Side-chain swaps in a minibinder against a halobacterial UspA domain protein

Target, a UspA domain protein from Halobacteria: MYDTILIPTDGSKGTERAIANGLDIAQQYDATVHALYVIDTAELLEVGYVGNRSDFEATIEPLEDEAKQAVGDIRERAQQHDVDVITLVREGVPYETIMEYVDESGADLIVMGTHGHRGLPRYLLGSVTERVVRMADVPVLTVRMHDCDSNN

Starting minibinder, 72 residues: QDQLEFLEELISKKSEEFKEDAERIIKEVEYAIKNNDPKGLKKVYEEFKKMQKKYSFRELIILILYLKVQLQ

Backbone model:
């Protein structure tokens, strides 16, 4: 029995099956989905010189667009299946931000892909997912990406 | 220097509440680092998390970029 399901997403193909499974579970239990996109602050450390409006917009627009698209896709899919959804974008270290939001939202299930943007085939779990599975106090459903999904 | 001046200008154009919160965070970071105070940095991190509930994505990015440049 679940009331609040957290689906962290990075917008990559590695999260697609997790999103599909999370929405299906939410529909079965009449639960609310929280779609969370975390902007990794480590990406901001790699930003170059920002001395004017043009530099700033070139930095921020891609981050905004990717985040909006990722959570917007989940919002649209949830609405098509009559699933209540809350979408949000946060900045920080992905693992820490996910766990902090679990505490804030009262999420009772986390649904994640096994790999994201930097998934490595030799490892069973990506680094973010591994940390969440190890440390979470609520159930974590991990959804593996198949080889045919990677060809999409 | 020019990056900090630009980012300070962006901060100056925001609400008075944001400017006050941003200035506080900036000063607390400076103090904690100058004094090698890890407890002060943890407190700043917790305050930043509260700001995530109050301010927009762009406002938070401006502050993060400011701190990044300041600490370089």
């Amino acid at each position: 029995m679940y009331d609040t399901i957290l689906i962290p997403t990075d917008g990559s193909k590695g999260t697609e099956r997790a999103i599909a499974n999370g929405l299906d579970i939410a529909q079965q239990y009449d639960a609310t989905v929280h779609a969370l996109y975390v902007i990794d602050t480590a990406e901001l450390l790699e930003v170059g010189y920002v001395g004017n409006r043009s530099d700033f917009e070139a930095t921020i627009e891609p981050l905004e667009d990717e985040a909006k698209q990722a959570v917007g896709d989940i919002r649209e899919r949830a609405q098509q299946h009559d699933v209540d959804v809350i979408t949000l974008v946060r900045e920080g270290v992905p693992y820490e931000t996910i766990m902090e939001y679990v505490d804030e939202s009262g999420a009772d299930l986390i649904v994640m892909g096994t790999h994201g943007h930097r998934g490595l085939p030799r490892y069973l779990l990506g680094s973010v997912t591994e940390r969440v599975v190890r440390m979470a106090d609520v159930p974590v459903l991990t959804v593996r990406m198949h080889d045919c999904d990677s060809n999409n | 220097q020019d990056q900090l001046e630009f980012l300070e200008e962006l901060i100056s154009k925001k609400s008075e509440e944001f400017k006050e919160d941003a200035e506080r965070i900036i000063k607390e970071v400076e103090y904690a680092i100058k004094n090698n105070d890890p407890k002060g940095l943890k407190k700043v991190y917790e305050e930043f998390k509260k700001m995530q509930k109050k301010y927009s994505f762009r406002e938070l990015i401006i502050l993060i970029l400011y701190l990044k440049v300041q600490l370089q």

The site on the target combined a hydrophobic patch (I39, L44, L45, F56, I60, L63), a loop from V47 to N52, and mostly acidic surroundings (E57, E64, E91, E96, E100, E104), with a basic R53 next to the loop. Binder helix 1 lay along the loop, helix 4 covered the patch, and helix 3 faced target E91, E96 and E100. All structures and outcomes here were computed, and none was tested by experiment. Each mutant was built on and compared with the parent, the best design up to that point.

Mutant 1. Predicted binding to the target under K13E and F48Y was improved. In binder helix 1, K13 had sat near target R53, positive against positive; E13 formed a salt bridge there, and binder E9 gained one too. In helix 3, F48 had made no lasting contact, whereas the hydroxyl of Y48 hydrogen-bonded to target E91. Either swap could have helped, and both were carried forward.

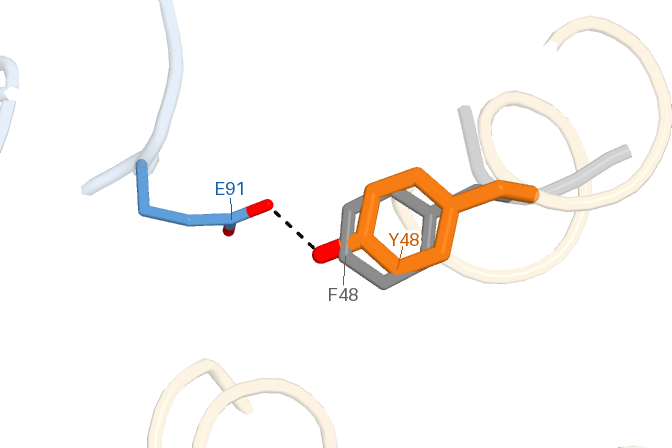
F48Y near target E91, with the old side chain gray, the new one orange and target residues blue. Each close-up shows one of several predicted models, with close polar atoms joined by dashes; the discussion ignores those that don't recur across predictions.

Mutant 2. L10V with Y48V, placed in the parent, appeared strongly unfavorable to predicted binding. Binder L10 had rested against target F56, and Y48 had bonded to target E91. Valine is shorter than either and has no hydroxyl, so both contacts may have suffered, but the mutant could not be placed reliably enough to tell. The parent stayed.

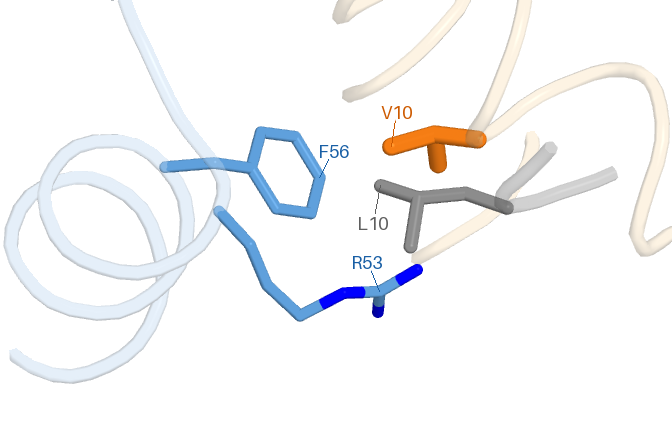
L10V with target R53 and F56.

Mutant 3. In the R58H and I61V variant, the binder's modelled hold on the target was about unchanged. In helix 4, R58 had formed salt bridges with target E57 and E64; H58 kept a hydrogen bond to E64. V61 met target L44 and I60, as isoleucine had, and also F56. Both swaps may have been tolerated, or a gain may have offset a loss. Neither was kept.

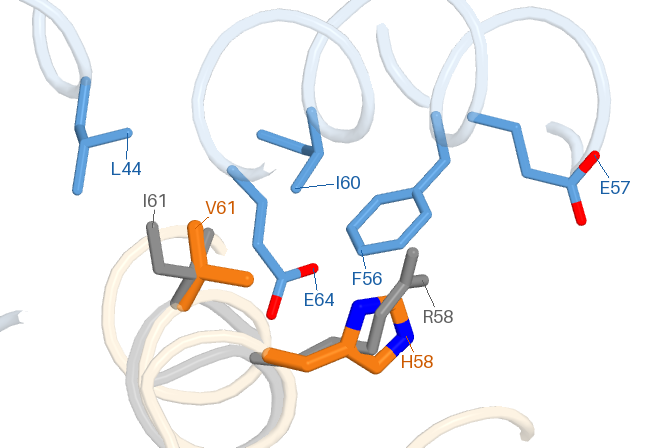
I61V and R58H with target L44, F56, E57, I60 and E64.

Mutant 4. Computed binding under E13R, Y45K, Q52V and L60H was severely impaired. R13 put a positive charge back beside target R53, and binder E9 lost its bridge there. V52 gave up the glutamine's hydrogen bonds to target E91 and its contact with R90. K45 gained a salt bridge to target E96 and H60 a hydrogen bond to E91, but the losses presumably outweighed these. The set was dropped.

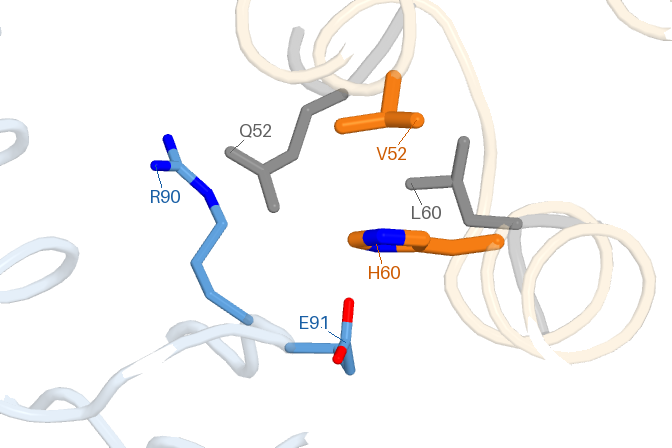
Q52V and L60H with target R90 and E91.

Mutant 5. The pair K49G and R58E seemed highly unfavorable to modelled binding. Glycine removed the salt bridge from binder K49 to target E100 and may also have loosened helix 3. E58 replaced the arginine's bridges to target E57 and E64 with a negative charge beside E57. Both swaps took positive charge away from an acidic surface, a likely cause of the decline, and neither was retained.

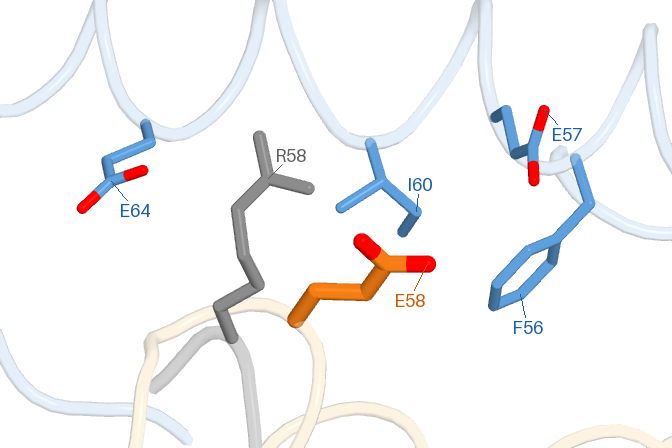
R58E with target F56, E57, I60 and E64.

Mutant 6. In the F6Y and L65F variant, the predicted hold on the target was weaker. Binder F6 had lain along target V50 through R53 and against F56. Y6 lost V50, and binder Q3 lost its hydrogen bond to the V50 backbone. In helix 4, F65 kept target V47 and F56 and added T59 and I60, but neighboring binder I64 left target L44. The larger side chains may have disturbed a close fit. The parent stood.

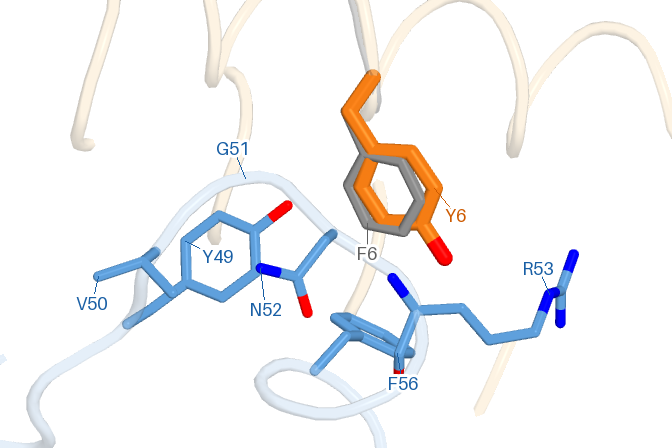
F6Y with target Y49 through R53 and F56.

Mutant 7. Predicted binding under L7F, V29F, Q52R and K53R was improved. In helix 1, F7 reached target V50 and F56, where leucine had made no stable contact. In helix 3, R52 kept the glutamine's bond to the target E91 backbone and added salt bridges to E91 and E100, while binder R53 added one to target E104. Position 29, in helix 2, stayed off the interface. Arginine plausibly suited the acidic face, though no swap was isolated. All four entered the parent.

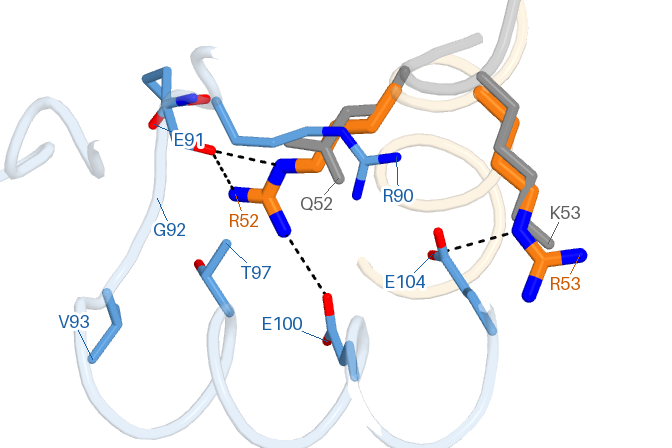
Q52R and K53R with target residues including E91, E100 and E104.

Mutant 8. D2F with R52E proved very unfavorable to computed binding. Near the binder's N-terminus, D2 had grazed target Y49, and F2 found no lasting partner. E52 exchanged the arginine's bonds for a like charge near target E91. The binder shifted, and its Q3 and F6 came away from target V50. Charge repulsion seemed the likelier cause. The mutant was discarded.

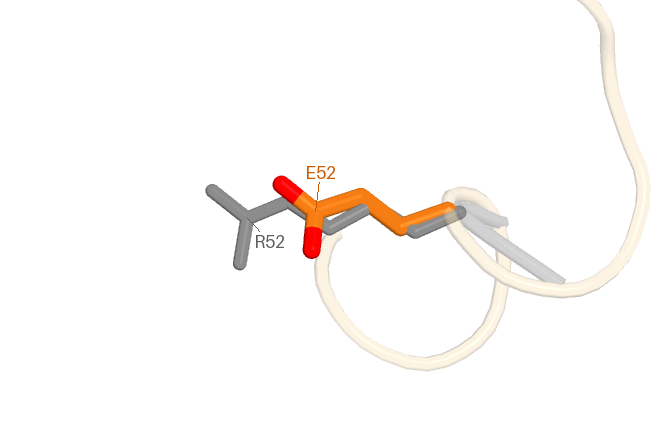
R52E, with the old binder laid onto the new pose and no target residue close enough to be drawn.

Mutant 9. In the I61A variant, the modelled hold on the target was stronger. Binder I61 had touched target L44 and I60; alanine retained L44, while binder F57 gained both. Some contacts went, including the bridge from binder R52 to target E100. The small side chain may have let helix 4 seat better on the patch, although the intermediate valine had brought no net gain alongside R58H in mutant 3. This single swap was carried forward.

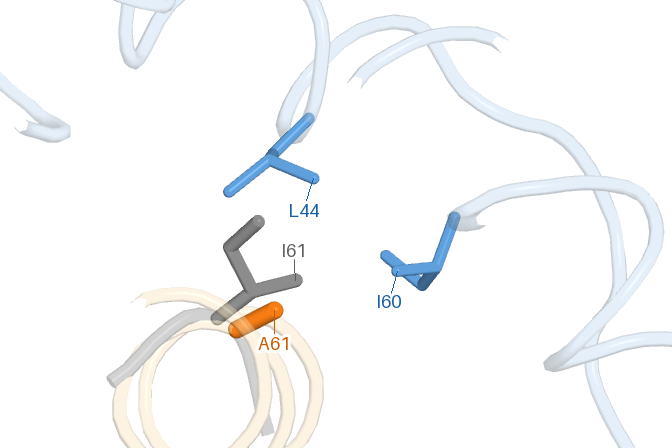
I61A with target L44 and I60.

Mutant 10. Computed binding under D2T and Q70L was improved. Neither position, near the binder's N-terminus or at the end of helix 4, held a consistent target contact before or after, and binder Q3 lost its packing against target V50. The contacts did not explain the gain. Both swaps joined the parent.

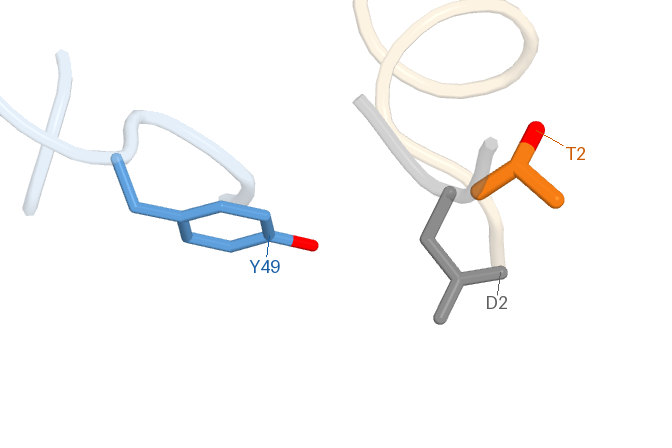
D2T with target Y49.

Mutant 11. K68H, placed in the parent, seemed unfavorable to predicted binding. From helix 4, K68 had hydrogen-bonded to the backbone of target L45 and V47. H68 still touched L45 but made neither bond. A long, flexible side chain with a terminal amine can reach backbone carbonyls, and the shorter histidine probably could not. Lysine was kept.

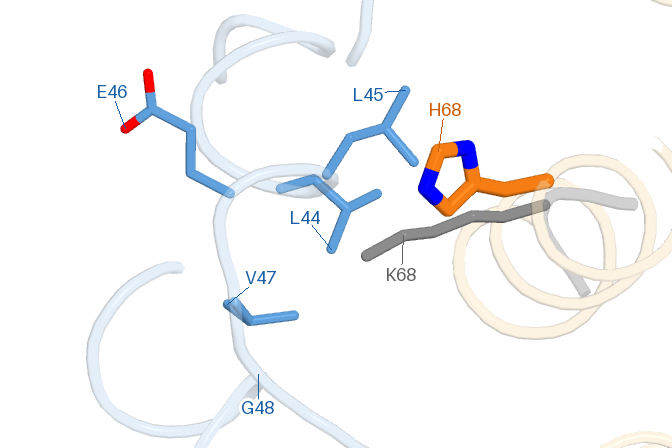
K68H with target L44 through G48.

Mutant 12. In the Q3F and Y48E variant, the predicted hold on the target was much weaker. Binder F3 lay against target Y49 and G51 but lost the glutamine's hydrogen bond to the V50 backbone. E48 turned the tyrosine's bond with target E91 into a meeting of negative charges. Either change could have been costly, and the parent remained.

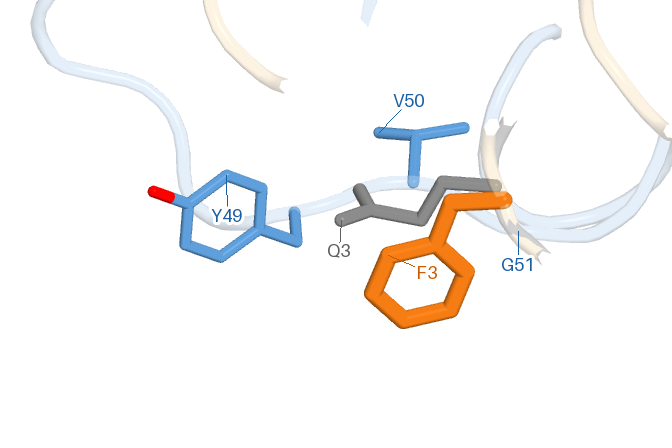
Q3F with target Y49, V50 and G51.

Mutant 13. Modelled binding under Q3M and F6L was impaired. Binder M3 touched target Y49 and V50 without the backbone hydrogen bond. L6 kept target N52 and R53 but lost G51 and F56. As with mutant 12, nonpolar contact at position 3 came at the price of a polar bond, and leucine probably covered the loop less well than a flat ring. Both swaps were dropped.

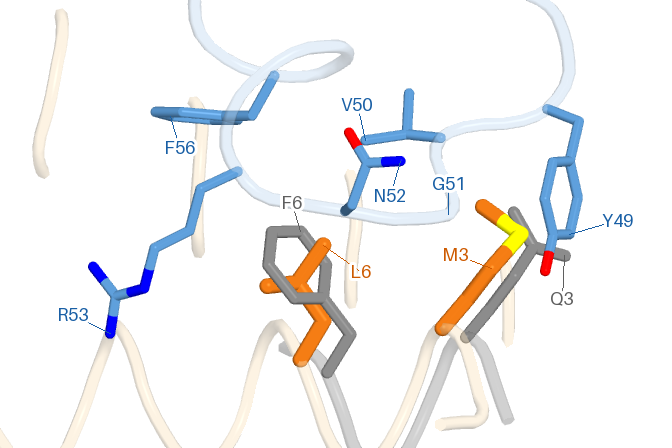
F6L and Q3M with target Y49 through R53 and F56.

Mutant 14. Together, F7Y, R53Q, I62F and K68R appeared strongly unfavorable to computed binding. Y7 traded packing against target V50 for a bond to its backbone, and binder Q53 reduced the salt bridge with target E104 to a hydrogen bond. F62 still met target F56, and R68 kept the lysine's backbone bonds and added target G48. Binder E9 and L10 lost target R53 and F56, respectively, so helix 1 may have been unseated. No single cause emerged, and the parent stayed.

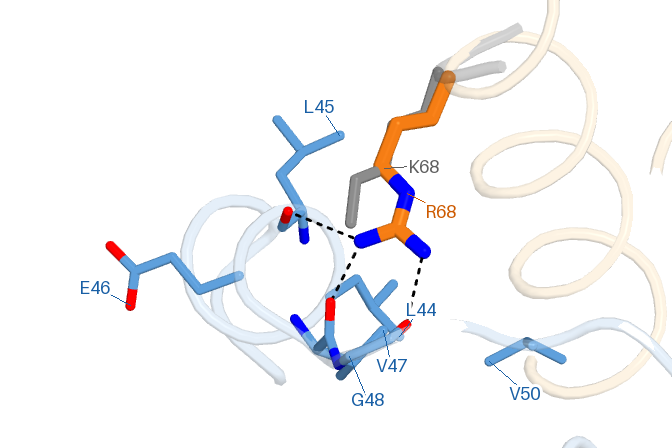
K68R with target L44 through G48 and V50.

Mutant 15. In the F6H and E13Q variant, the modelled hold on the target was far weaker. Binder H6 hydrogen-bonded to target Y49 but left the phenylalanine's bed of G51, N52, R53 and F56. Neutral Q13 lost the salt bridge to target R53, as did binder E9, and the bond from binder Q3 to target V50 also went. Helix 1 had apparently lost its main anchors. Neither swap was kept.

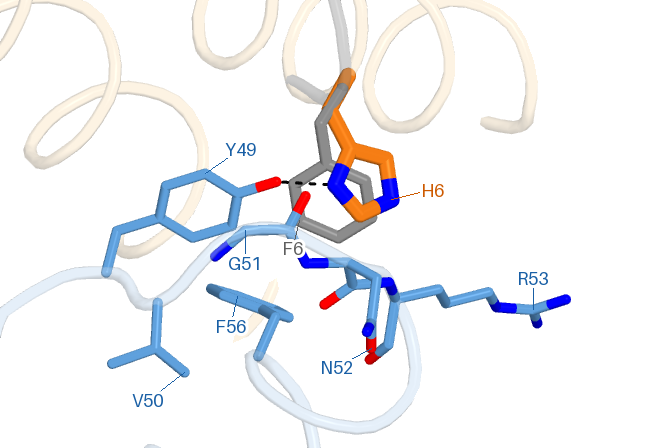
F6H with target Y49 through R53 and F56.

Mutant 16. Predicted binding under Q1N, Q3F, R52Y and R58H was heavily impaired. N1 lost a marginal contact with target G51, and F3 again lacked the bond to target V50. Y52 kept the bond to the target E91 backbone but not the salt bridge, and H58 bonded to target E57 in place of the bridges to E57 and E64. Since R58H had been tolerated alongside I61V, positions 3 and 52 seemed likelier causes. The mutant was set aside.

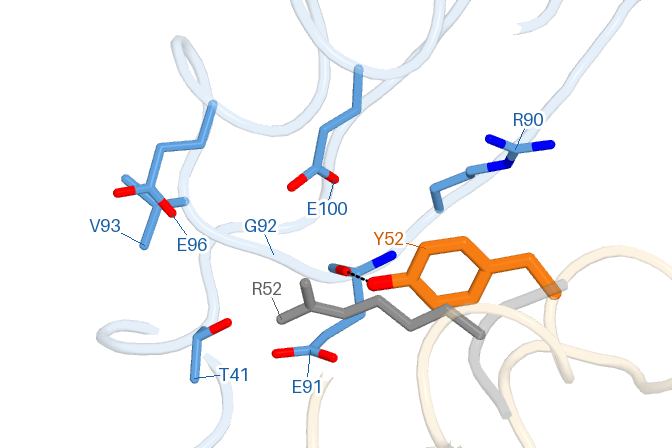
R52Y with target residues including R90, E91, E96 and E100.

Mutant 17. F7M, E13W, R52I and R53K, placed in the parent, seemed very unfavorable to computed binding. M7 preserved contact with target V50, and binder K53 the salt bridge to target E104. W13 leaned against target R53, but the bridges from binder positions 9 and 13 vanished, and I52 only brushed target E91. The loss of charge pairing at both sites probably mattered most. The parent was retained.

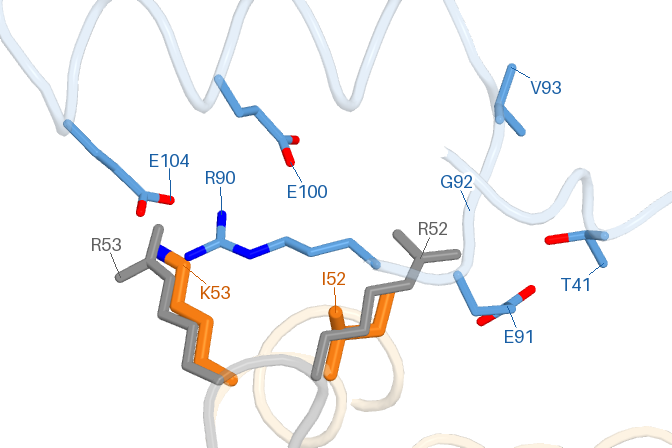
R52I and R53K with target residues including E91, E100 and E104.

The best design overall was mutant 10, carrying D2T, L7F, K13E, V29F, F48Y, Q52R, K53R, I61A and Q70L. It was predicted to bind far better than the start, with a confidently modelled interface.

Final minibinder: QTQLEFFEELISEKSEEFKEDAERIIKEFEYAIKNNDPKGLKKVYEEYKKMRRKYSFRELAILILYLKVLLQ

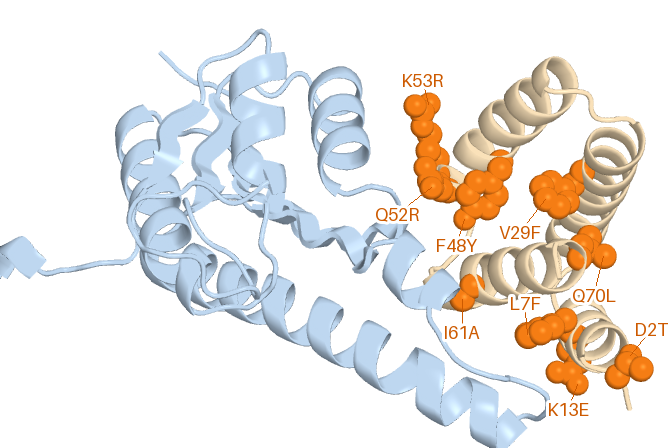
The whole final complex, with the target pale blue, the binder pale orange and the side chains that differ from the start as orange spheres.

The predictions favored a hydrophobic center with matched charges around it. On binder helix 4, F57, I62, I64 and L65 covered the patch around target L44, F56 and I60. The two single-swap mutants gave the clearest guidance: a small alanine at binder position 61, and a long hydrogen-bond donor such as lysine at 68 for the target L45 and V47 backbone.

The remaining preferences were inferred from combined swaps. Binder helix 1 did best with Q3 bonding to the target V50 backbone, F6, F7 and L10 against the loop and target F56, and acidic E9 and E13 facing target R53. The target's glutamates favored donors and positive charge on the binder: Y45 for E96, Y48 and R52 for E91, K49 for E100, R53 for E104, and R58 for E57 and E64. The predictions argued against acids at binder positions 48, 52 and 58, losing the acid at 13, replacing F6, and trading the polar bonds at 3 or 52 for hydrophobic bulk.